A nanobody against Corynebacterium cystitidis thiosulfate/3-mercaptopyruvate sulfurtransferase

The surface that this nanobody covered on the C. cystitidis sulfurtransferase was made mostly of loops, rich in proline and dotted with acidic side chains. All structures and binding effects described here were computed, and none was tested by experiment.

Target sequence: MELLITPDQLRFLRERAAVVVFHASMGPNPPTQVMCGAYVADLEGDFSDASDPLPHTVPHQIQEVFASYGVSEDTPVVVYDSDGATAARIWWLARVAGVRDVALLDGGLNAWVSAGGELCAPQDKPATPGSFLSSPTWSLLVDADEVERTDRTVVDARSHDRFTGVVEEPRPGLRCGHIPGSRNVPYTEVYNPDGTFKTPEELAKLFPDDHLVFSCGSGVTACVDAFAATLAGRKDLVVYEGSWSQWGRPDSGREIATKATR

Starting nanobody: QVQLVESGGGLVQAGGSLRLSCAASGSILKIKAMGWYRQAPGKQREVVATSSSRGRIYYADSVKGRFTISRDNDKNTVDLQMNNLKPEDTADYYCRARVWVSRRDWVEYWGQGTQVTVSS

The two are predicted to dock like this:
Amino acid sequence: MELLITPDQLRFLRERAAVVVFHASMGPNPPTQVMCGAYVADLEGDFSDASDPLPHTVPHQIQEVFASYGVSEDTPVVVYDSDGATAARIWWLARVAGVRDVALLDGGLNAWVSAGGELCAPQDKPATPGSFLSSPTWSLLVDADEVERTDRTVVDARSHDRFTGVVEEPRPGLRCGHIPGSRNVPYTEVYNPDGTFKTPEELAKLFPDDHLVFSCGSGVTACVDAFAATLAGRKDLVVYEGSWSQWGRPDSGREIATKATR
Amino acid sequence: QVQLVESGGGLVQAGGSLRLSCAASGSILKIKAMGWYRQAPGKQREVVATSSSRGRIYYADSVKGRFTISRDNDKNTVDLQMNNLKPEDTADYYCRARVWVSRRDWVEYWGQGTQVTVSS
């Protein structure tokens, strides 16, 4: 399965296979209208670790989370969202879990609706869970010590104003700036105005290196840049889950920078 | 802004029980999570139990089976039922609330704390 599929390709695939579709979501208001047959993948719920002090870290039992939606290693999975911010996080977590066939719906909810797709209430979990035989690929996620010693280029998916420290972080108490030596690729830059991804050739200009670690506020939009870099053919990609929520703490002991770089 | 008011602390014999309560009040509230933390003298503040608005509950290993957290979303309260109390449960107990302030942003509020003393 390709990394990106269109609404028509998804319709065709669903006629031939038992595809699991997720509407990725975060924030206070989960969606009440989703693609018919889709589940909500809630980053405020079971797709994030409730016990971790950081906002959106991977659940310890990520395979059990996907299995509760009927997902196994061989299950075709398609993920979308409404705003371009969350679907790639669920895609990344599916890769950590060992799902072999996971794609994003190009253009998200708006593309589905524009193609005449129907909306329904979210699907309830199935009675029969899936299963996983392999262990999770935890190496796709790195901690702050790994970021500090890495030879990978650090890419920050936050807005330019947050990266340079011109504006305060949304969560109070965090320092303003970025990880020293990092590049800024705001996640919104990977999209065309209509919400589809830019071409692999265009994306390659944003991600010139093959060895990248992605950061953002909480490890969610970092996955958007990771997906875009994957479309551009970049191979050695990891996500720093703690992101600015950890690095930017006054008590982290980590150096920060505010110099405008790109 | 949001105020957190704790109640229910005090002195209790080992093996006894206490119930802590915390009420959040203020402007329009959309609670992300509420929980209880504690700090014993000379120690760092630690999580005791948390409850999210999405039904996720966490307990520290040291209190599992003895403590029960419960929420009332309509009243914006969180209670901690503490049973079979031990001297090592002696600490200041703090309520924490995480409250949404936008689609993606939330802030934390802390109560002033309530003292629990467990005598042997």
């Amino acid at each position: 399965m390709e990394l990106l599929i269109t609404p028509d390709q998804l319709r065709f695939l669903r006629e031939r296979a038992a595809v699991v579709v997720f509407h990725a979501s975060m924030g206070p208001n989960p969606p009440t209208q989703v693609m018919c047959g889709a589940y909500v993948a809630d980053l405020e719920g079971d797709f994030s670790d409730a016990s971790d002090p950081l906002p959106h870290t991977v659940p310890h039992q990520i395979q059990e989370v996907f299995a509760s939606y009927g997902v196994s290693e061989d299950t075709p999975v398609v993920v979308y969202d409404s705003d371009g911010a969350t679907a790639a996080r669920i895609w990344w977590l599916a890769r950590v879990a060992g799902v072999r066939d996971v794609a994003l719906l190009d253009g998200g909810l708006n593309a589905w609706v524009s193609a005449g797709g129907e909306l329904c209430a979210p699907q309830d979990k199935p009675a029969t869970p899936g299963s996983f035989l392999s262990s999770p690929t935890w190496s796709l996620l790195v901690d702050a010590d790994e970021v500090e010693r890495t030879d990978r280029t650090v890419v920050d998916a936050r807005s330019h104003d947050r990266f340079t420290g011109v504006v305060e972080e949304p969560r109070p108490g965090l320092r303003c700036g970025h990880i020293p030596g990092s590049r800024n690729v705001p996640y919104t830059e990977v999209y065309n105005p209509d919400g589809t991804f830019k071409t692999p050739e265009e994306l390659a200009k944003l991600f010139p290196d093959d060895h990248l670690v992605f950061s953002c506020g909480s490890g969610v939009t970092a996955c958007v840049d990771a997906f875009a870099a994957t479309l551009a053919g970049r191979k050695d990609l990891v996500v720093y889950e703690g992101s600015w929520s950890q690095w930017g703490r006054p008590d982290s002991g980590r150096e920060i920078a505010t110099k405008a770089t790109r | 802004q949001v105020q957190l008011v704790e109640s229910g602390g005090g002195l209790v014999q080992a093996g006894g029980s206490l119930r802590l309560s915390c009420a959040a009040s203020g402007s329009i509230l959309k609670i992300k999570a509420m929980g209880w933390y504690r700090q014993a003298p000379g120690k760092q503040r630690e999580v005791v139990a948390t409850s999210s608005s999405r039904g996720r509950i966490y307990y520290a290993d040291s209190v599992k089976g003895r403590f029960t957290i419960s929420r009332d979303n309509d009243k914006n309260t969180v209670d901690l039922q503490m049973n079979n109390l031990k001297p090592e449960d002696t600490a200041d107990y703090y309520c924490r609330a995480r409250v949404w302030v936008s689609r993606r942003d939330w802030v934390e509020y802390w109560g002033q704390g309530t003292q629990v003393t467990v005598s042997s």

Numbering ran sequentially along each chain, without an antibody scheme. Initially, the binder's CDR1 and CDR2 lay along the target stretches G27 to P30 and D42 to S51, while CDR3 also reached target P53, P55 and P170 to P172. Each mutant was compared with the baseline, meaning the best design up to that point.

The first mutant combined R103->E, D105->Y, W106->Q and V107->T, and its predicted binding was weaker than the baseline's. Binder R103 had formed a salt bridge with target D83, while the other three had rested against target P55 and P170 to P172. The mutant could not be placed reliably, so the loss could not be traced to any one contact. The swaps were dropped.

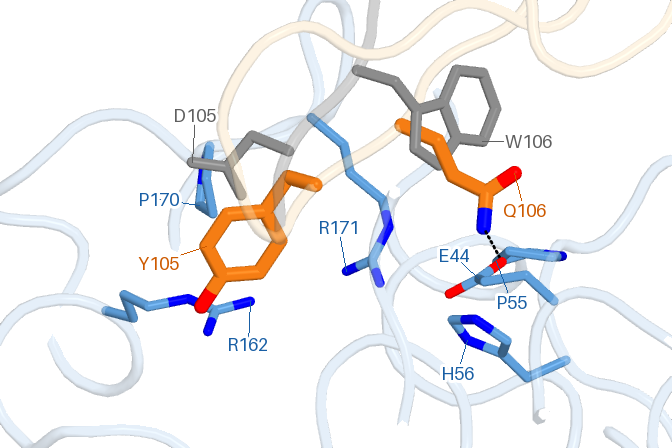
Binder W106->Q and D105->Y are shown near target E44, P55, P170 and R171, with old side chains gray, new ones orange and target residues blue. The close-ups each come from a single predicted structure, whose polar contacts are dashed; some don't hold up in repeat predictions, and the text doesn't count them.

For Y58->K, computed affinity was compromised. The binder's CDR2 tyrosine had lain against target S51, and the lysine mutant gave no dependable model. A flexible chain may have replaced the flat ring poorly in this setting, and the baseline stood.

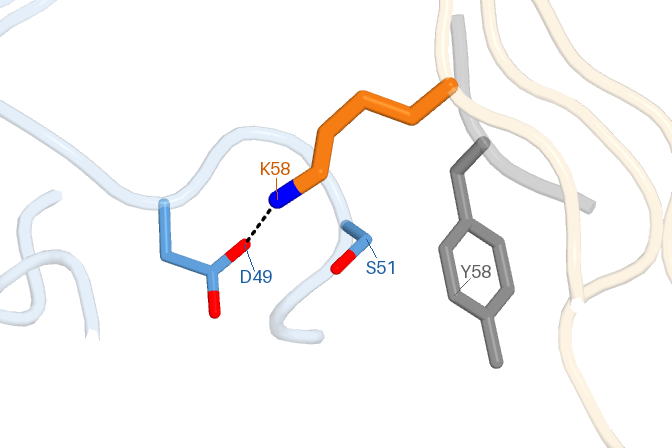
Binder Y58->K is shown with target D49 and S51.

The modeled affinity of D105->M sank far below the baseline. This CDR3 aspartate had touched target P170. Methionine removed a charge and added length, but the mutant's position was uncertain, and the contacts did not explain so large a loss. The swap was set aside.

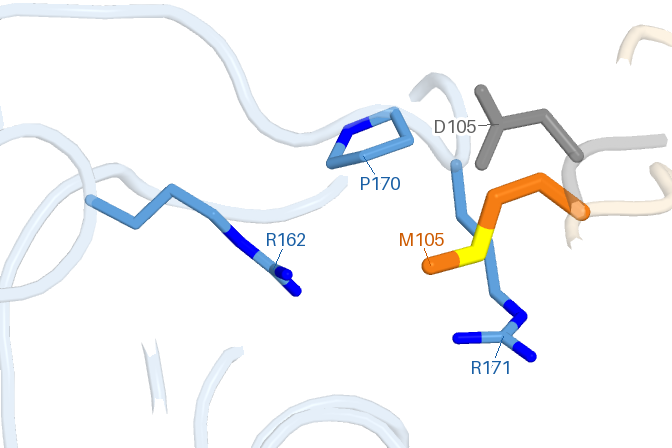
Binder D105->M is shown with target R162, P170 and R171.

Together, R54->Y, W100->L, R104->N and D105->K sharply reduced predicted binding. Binder R54 had paired with target D42 and hydrogen-bonded to the backbone of G27 and P28. Binder W100 had covered target G27, P28 and E44, binder R104 had engaged target M26, D83 and Y187, and binder D105 had met target P170. No trustworthy complex emerged, plausibly because so much was disturbed at once, and nothing was kept.

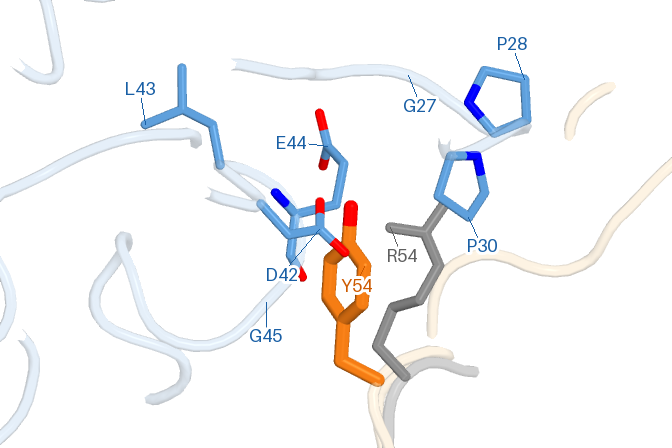
Binder R54->Y, laid onto the earlier design's pose, is shown with target G27, P28, D42 and E44.

Here V101->I raised predicted binding. Neither side chain at this CDR3 position held a steady contact with the target, so the contacts left the gain unexplained. The extra carbon might have helped shape the loop. This mutant became the baseline.

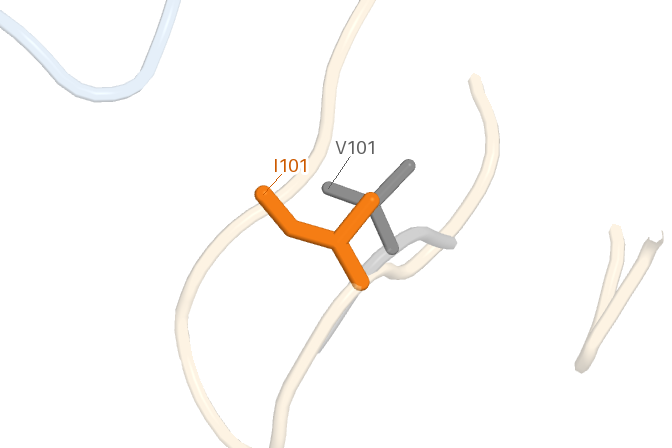
Binder V101->I is shown with no target residue near enough to draw.

With R56->I, Y58->K and W106->Q, the nanobody was expected to bind far more loosely. In the baseline, binder R56 had leaned on target G45 and A50, binder Y58 on target A50, and binder W106 on target P55 and R171. Losing these contacts together may have been costly, though the mutant's placement was too doubtful to tell. The baseline was unchanged.

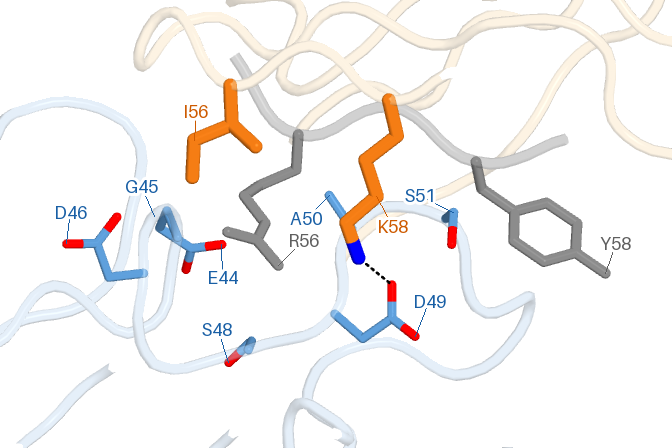
Binder R56->I and Y58->K are shown with target G45, D49, A50 and S51.

The mutant with R56->I, D105->Y and E108->D had predicted binding on par with the baseline. Binder I56 touched target G45 and D46, where arginine had touched G45 and A50. Binder Y105 kept target P170 and added R171, but binder W106 lost R171, so gain and loss may have canceled. Binder position 108 had no lasting contact either way. The swaps were not adopted.

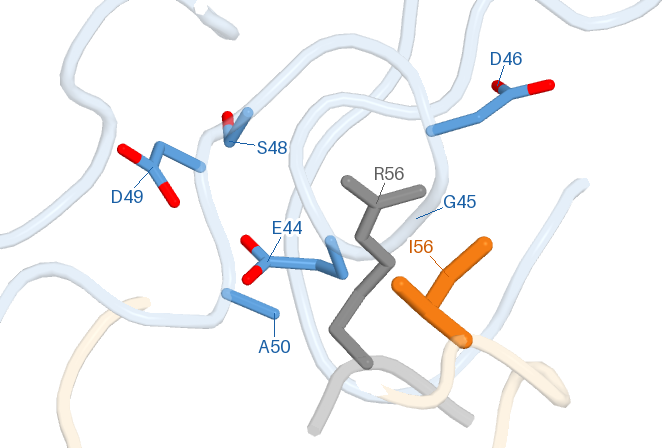
Binder R56->I is shown with target G45, D46 and A50.

For R54->H, R96->H, R98->L and R104->A, computed affinity was severely compromised. Binder R54, R96 and R104 had formed salt bridges with target D42, D52 and D83, respectively, and binder R98 had hydrogen-bonded to the backbone of target P53. The replacements were shorter and largely uncharged, probably a poor match for these acids and backbone oxygens. The mutant found no convincing position and was discarded.

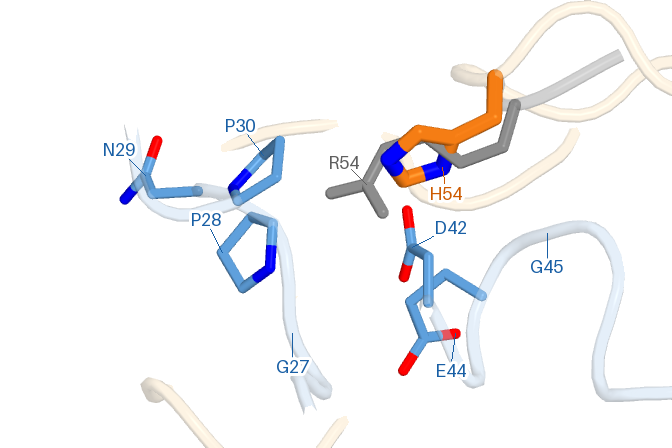
Binder R54->H is shown with target G27, P28, P30 and D42.

With R56->I, R103->E and E108->D, modeled affinity rose above the baseline. Binder R103 had by then only grazed target M26 to P28, whereas E103 sat against target P28 and hydrogen-bonded to N29, whose amide could donate to a carboxylate. Binder I56 kept target G45 and A50, and binder D108 made no steady contact. Elsewhere, binder D105 gained contact with target R171, and binder K30 lost a backbone bond to target P28. The N29 bond offered one possible explanation, though no mutant isolated it. All three swaps were carried forward.

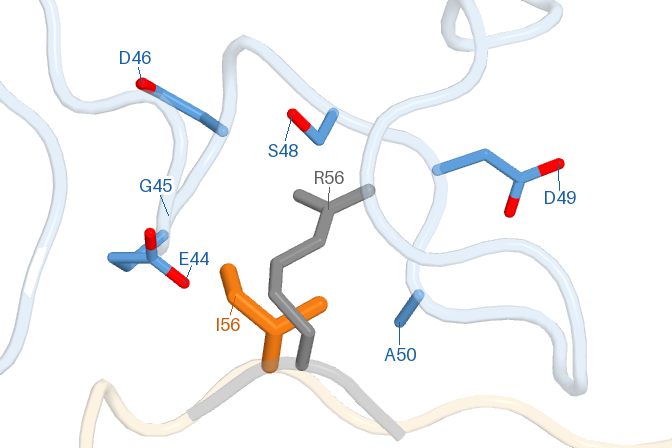
Binder R56->I is shown beside target G45, D46 and A50.

In this binder, K32->H with D105->M greatly boosted predicted binding. In CDR1, the lysine's salt bridge to target E44 gave way to a hydrogen bond and close contact from histidine. Binder M105 stayed against target P170 and R171, without the aspartate's salt bridge to R171. Binder Y37 and T50 picked up target S51, and binder K30 regained its bond, while binder E103 lost target P28 and binder R104 lost target M26 and D83. Since D105->M alone had fared badly earlier, its effect apparently depended on H32 or the intervening swaps. Both swaps entered the baseline.

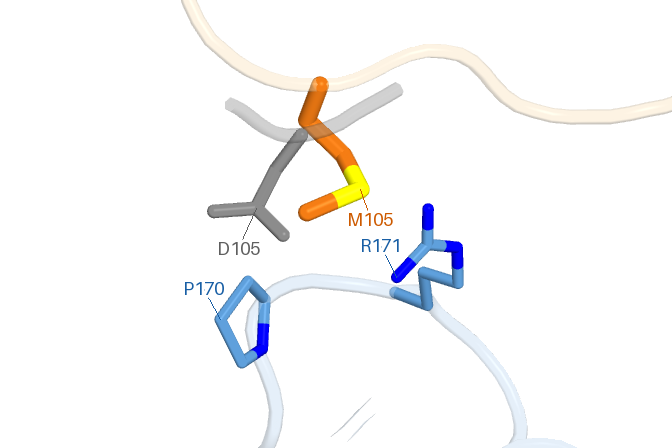
Binder D105->M is shown with target P170 and R171.

Here Y58->T with R96->K lowered predicted binding steeply. Binder Y58 had lain against target S51, which threonine hardly reached. Binder R96 had hydrogen-bonded to the backbone of target A50, whereas lysine only brushed A50 and S51. Binder W106 also lost target H56. Both replacements may have been too short to hold this loop, and neither was kept.

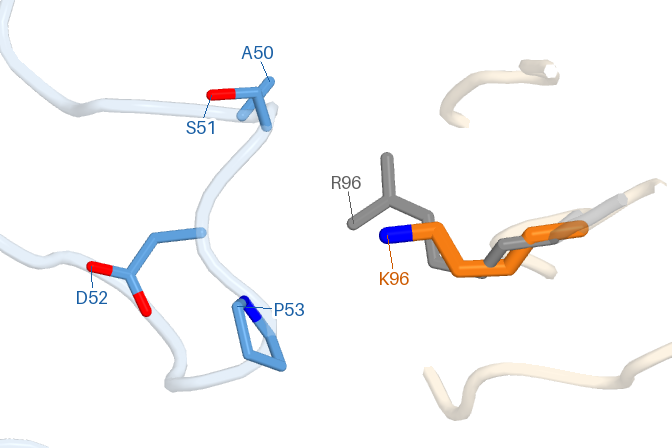
Binder R96->K is shown with target A50, S51, D52 and P53.

With R98->K and W106->L, the nanobody was expected to bind much more loosely. Binder R98 had hydrogen-bonded to the backbone of target D52 and P53, while binder W106 had bonded to target E44 and rested on P55 and H56. Lysine kept the charge but lacked arginine's spread of donors, and leucine's side chain could not hydrogen-bond. Either might have mattered, but no reliable complex was obtained. The baseline stood.

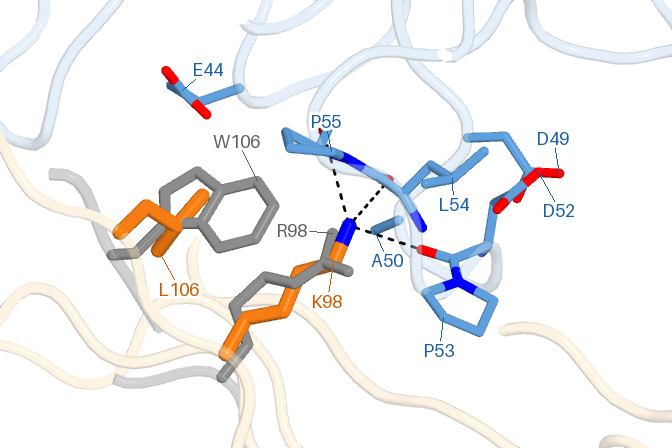
Binder R98->K and W106->L are shown with target E44, D52, P53 and P55.

The mutant with S52->T, Y58->K, M105->Y and W106->Q had stronger predicted binding than the baseline. Binder K58 replaced the ring's contact on target S51 with a hydrogen bond and added a salt bridge to target D49. Binder Q106 kept a bond to target E44 while giving up P55 and H56. Binder Y105 covered target P170 and R171 as methionine had, and binder T52 just reached target A50, where serine had made no steady contact. Binder H32 shifted its bond to the backbone of target E44, binder R96 gained the backbone of target D52, and binder V107 lost target P172. Y58->K had been unfavorable alone, so context again seemed to matter. All four swaps were kept.

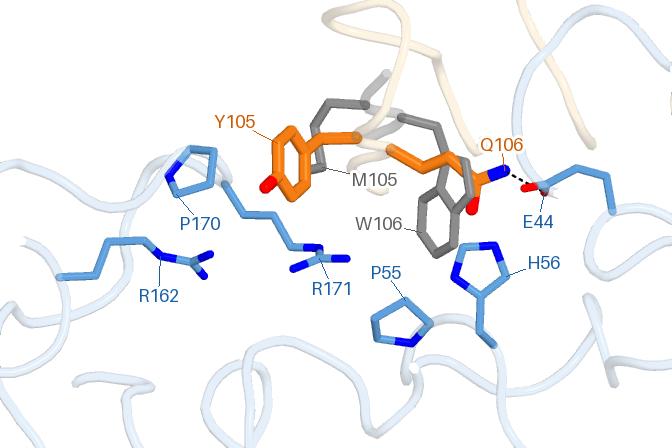
Binder W106->Q and M105->Y are shown with target E44, P55, P170 and R171.

For I56->R, Y105->E, Q106->W and D108->E, computed affinity was heavily compromised. Binder R56 and E105 added salt bridges to target D46 and R171, respectively, and binder position 108 still only skimmed target P53. However, binder W106 touched target P55 in place of glutamine's bond to E44, and binder H32, R96 and R98 lost backbone bonds to target E44, D52 and P53, with H32 moving to the E44 side chain. The new charge pairs apparently did not compensate, and the mutant was dropped.

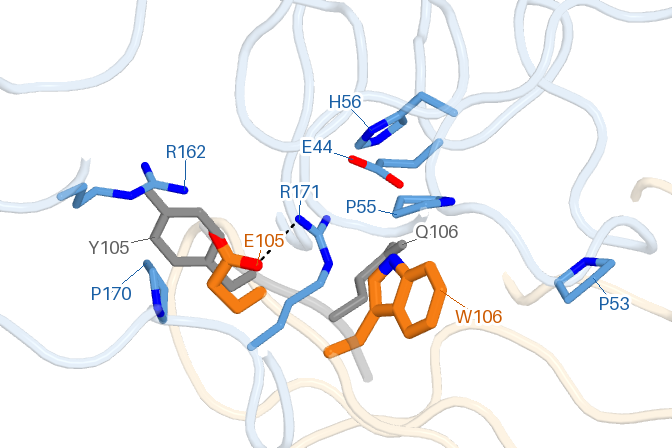
Binder Y105->E and Q106->W are shown with target E44, P55, P170 and R171.

The best design carried K32->H, S52->T, R56->I, Y58->K, V101->I, R103->E, D105->Y, W106->Q and E108->D. Its interface was modeled with confidence, and its predicted binding far exceeded that of the start.

Final nanobody: QVQLVESGGGLVQAGGSLRLSCAASGSILKIHAMGWYRQAPGKQREVVATSTSRGIIKYADSVKGRFTISRDNDKNTVDLQMNNLKPEDTADYYCRARVWISERYQVDYWGQGTQVTVSS

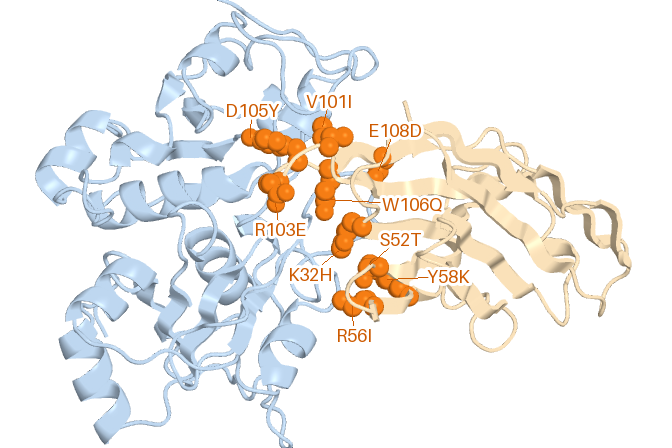
The whole final complex is shown with the target pale blue, the binder pale orange and side chains that differ from the start as orange spheres.

Overall, the predictions favored a binder that offered hydrogen-bond donors to the target's loop backbones and acids. Arginines at binder positions 54, 96 and 98 held the backbone of target G27, P28, A50, D52 and P53, and every mutant replacing any of them fared far worse, though always alongside other swaps. Binder H32 and Q106 supplied polar partners for target E44, while binder Y37 and K58 bonded to target S51, with K58 also pairing with target D49.

Against the target's prolines and glycines, the predictions favored aromatic or aliphatic side chains: binder W100 on target G27 and P28, binder Y105 on target P170, binder I56 on target G45, and binder I101, which in the final model touched target P172. They argued against stripping out the backbone-binding arginines, trading backbone bonds for extra salt bridges, or assuming that a swap at binder position 58 or 105 would behave alike in every setting.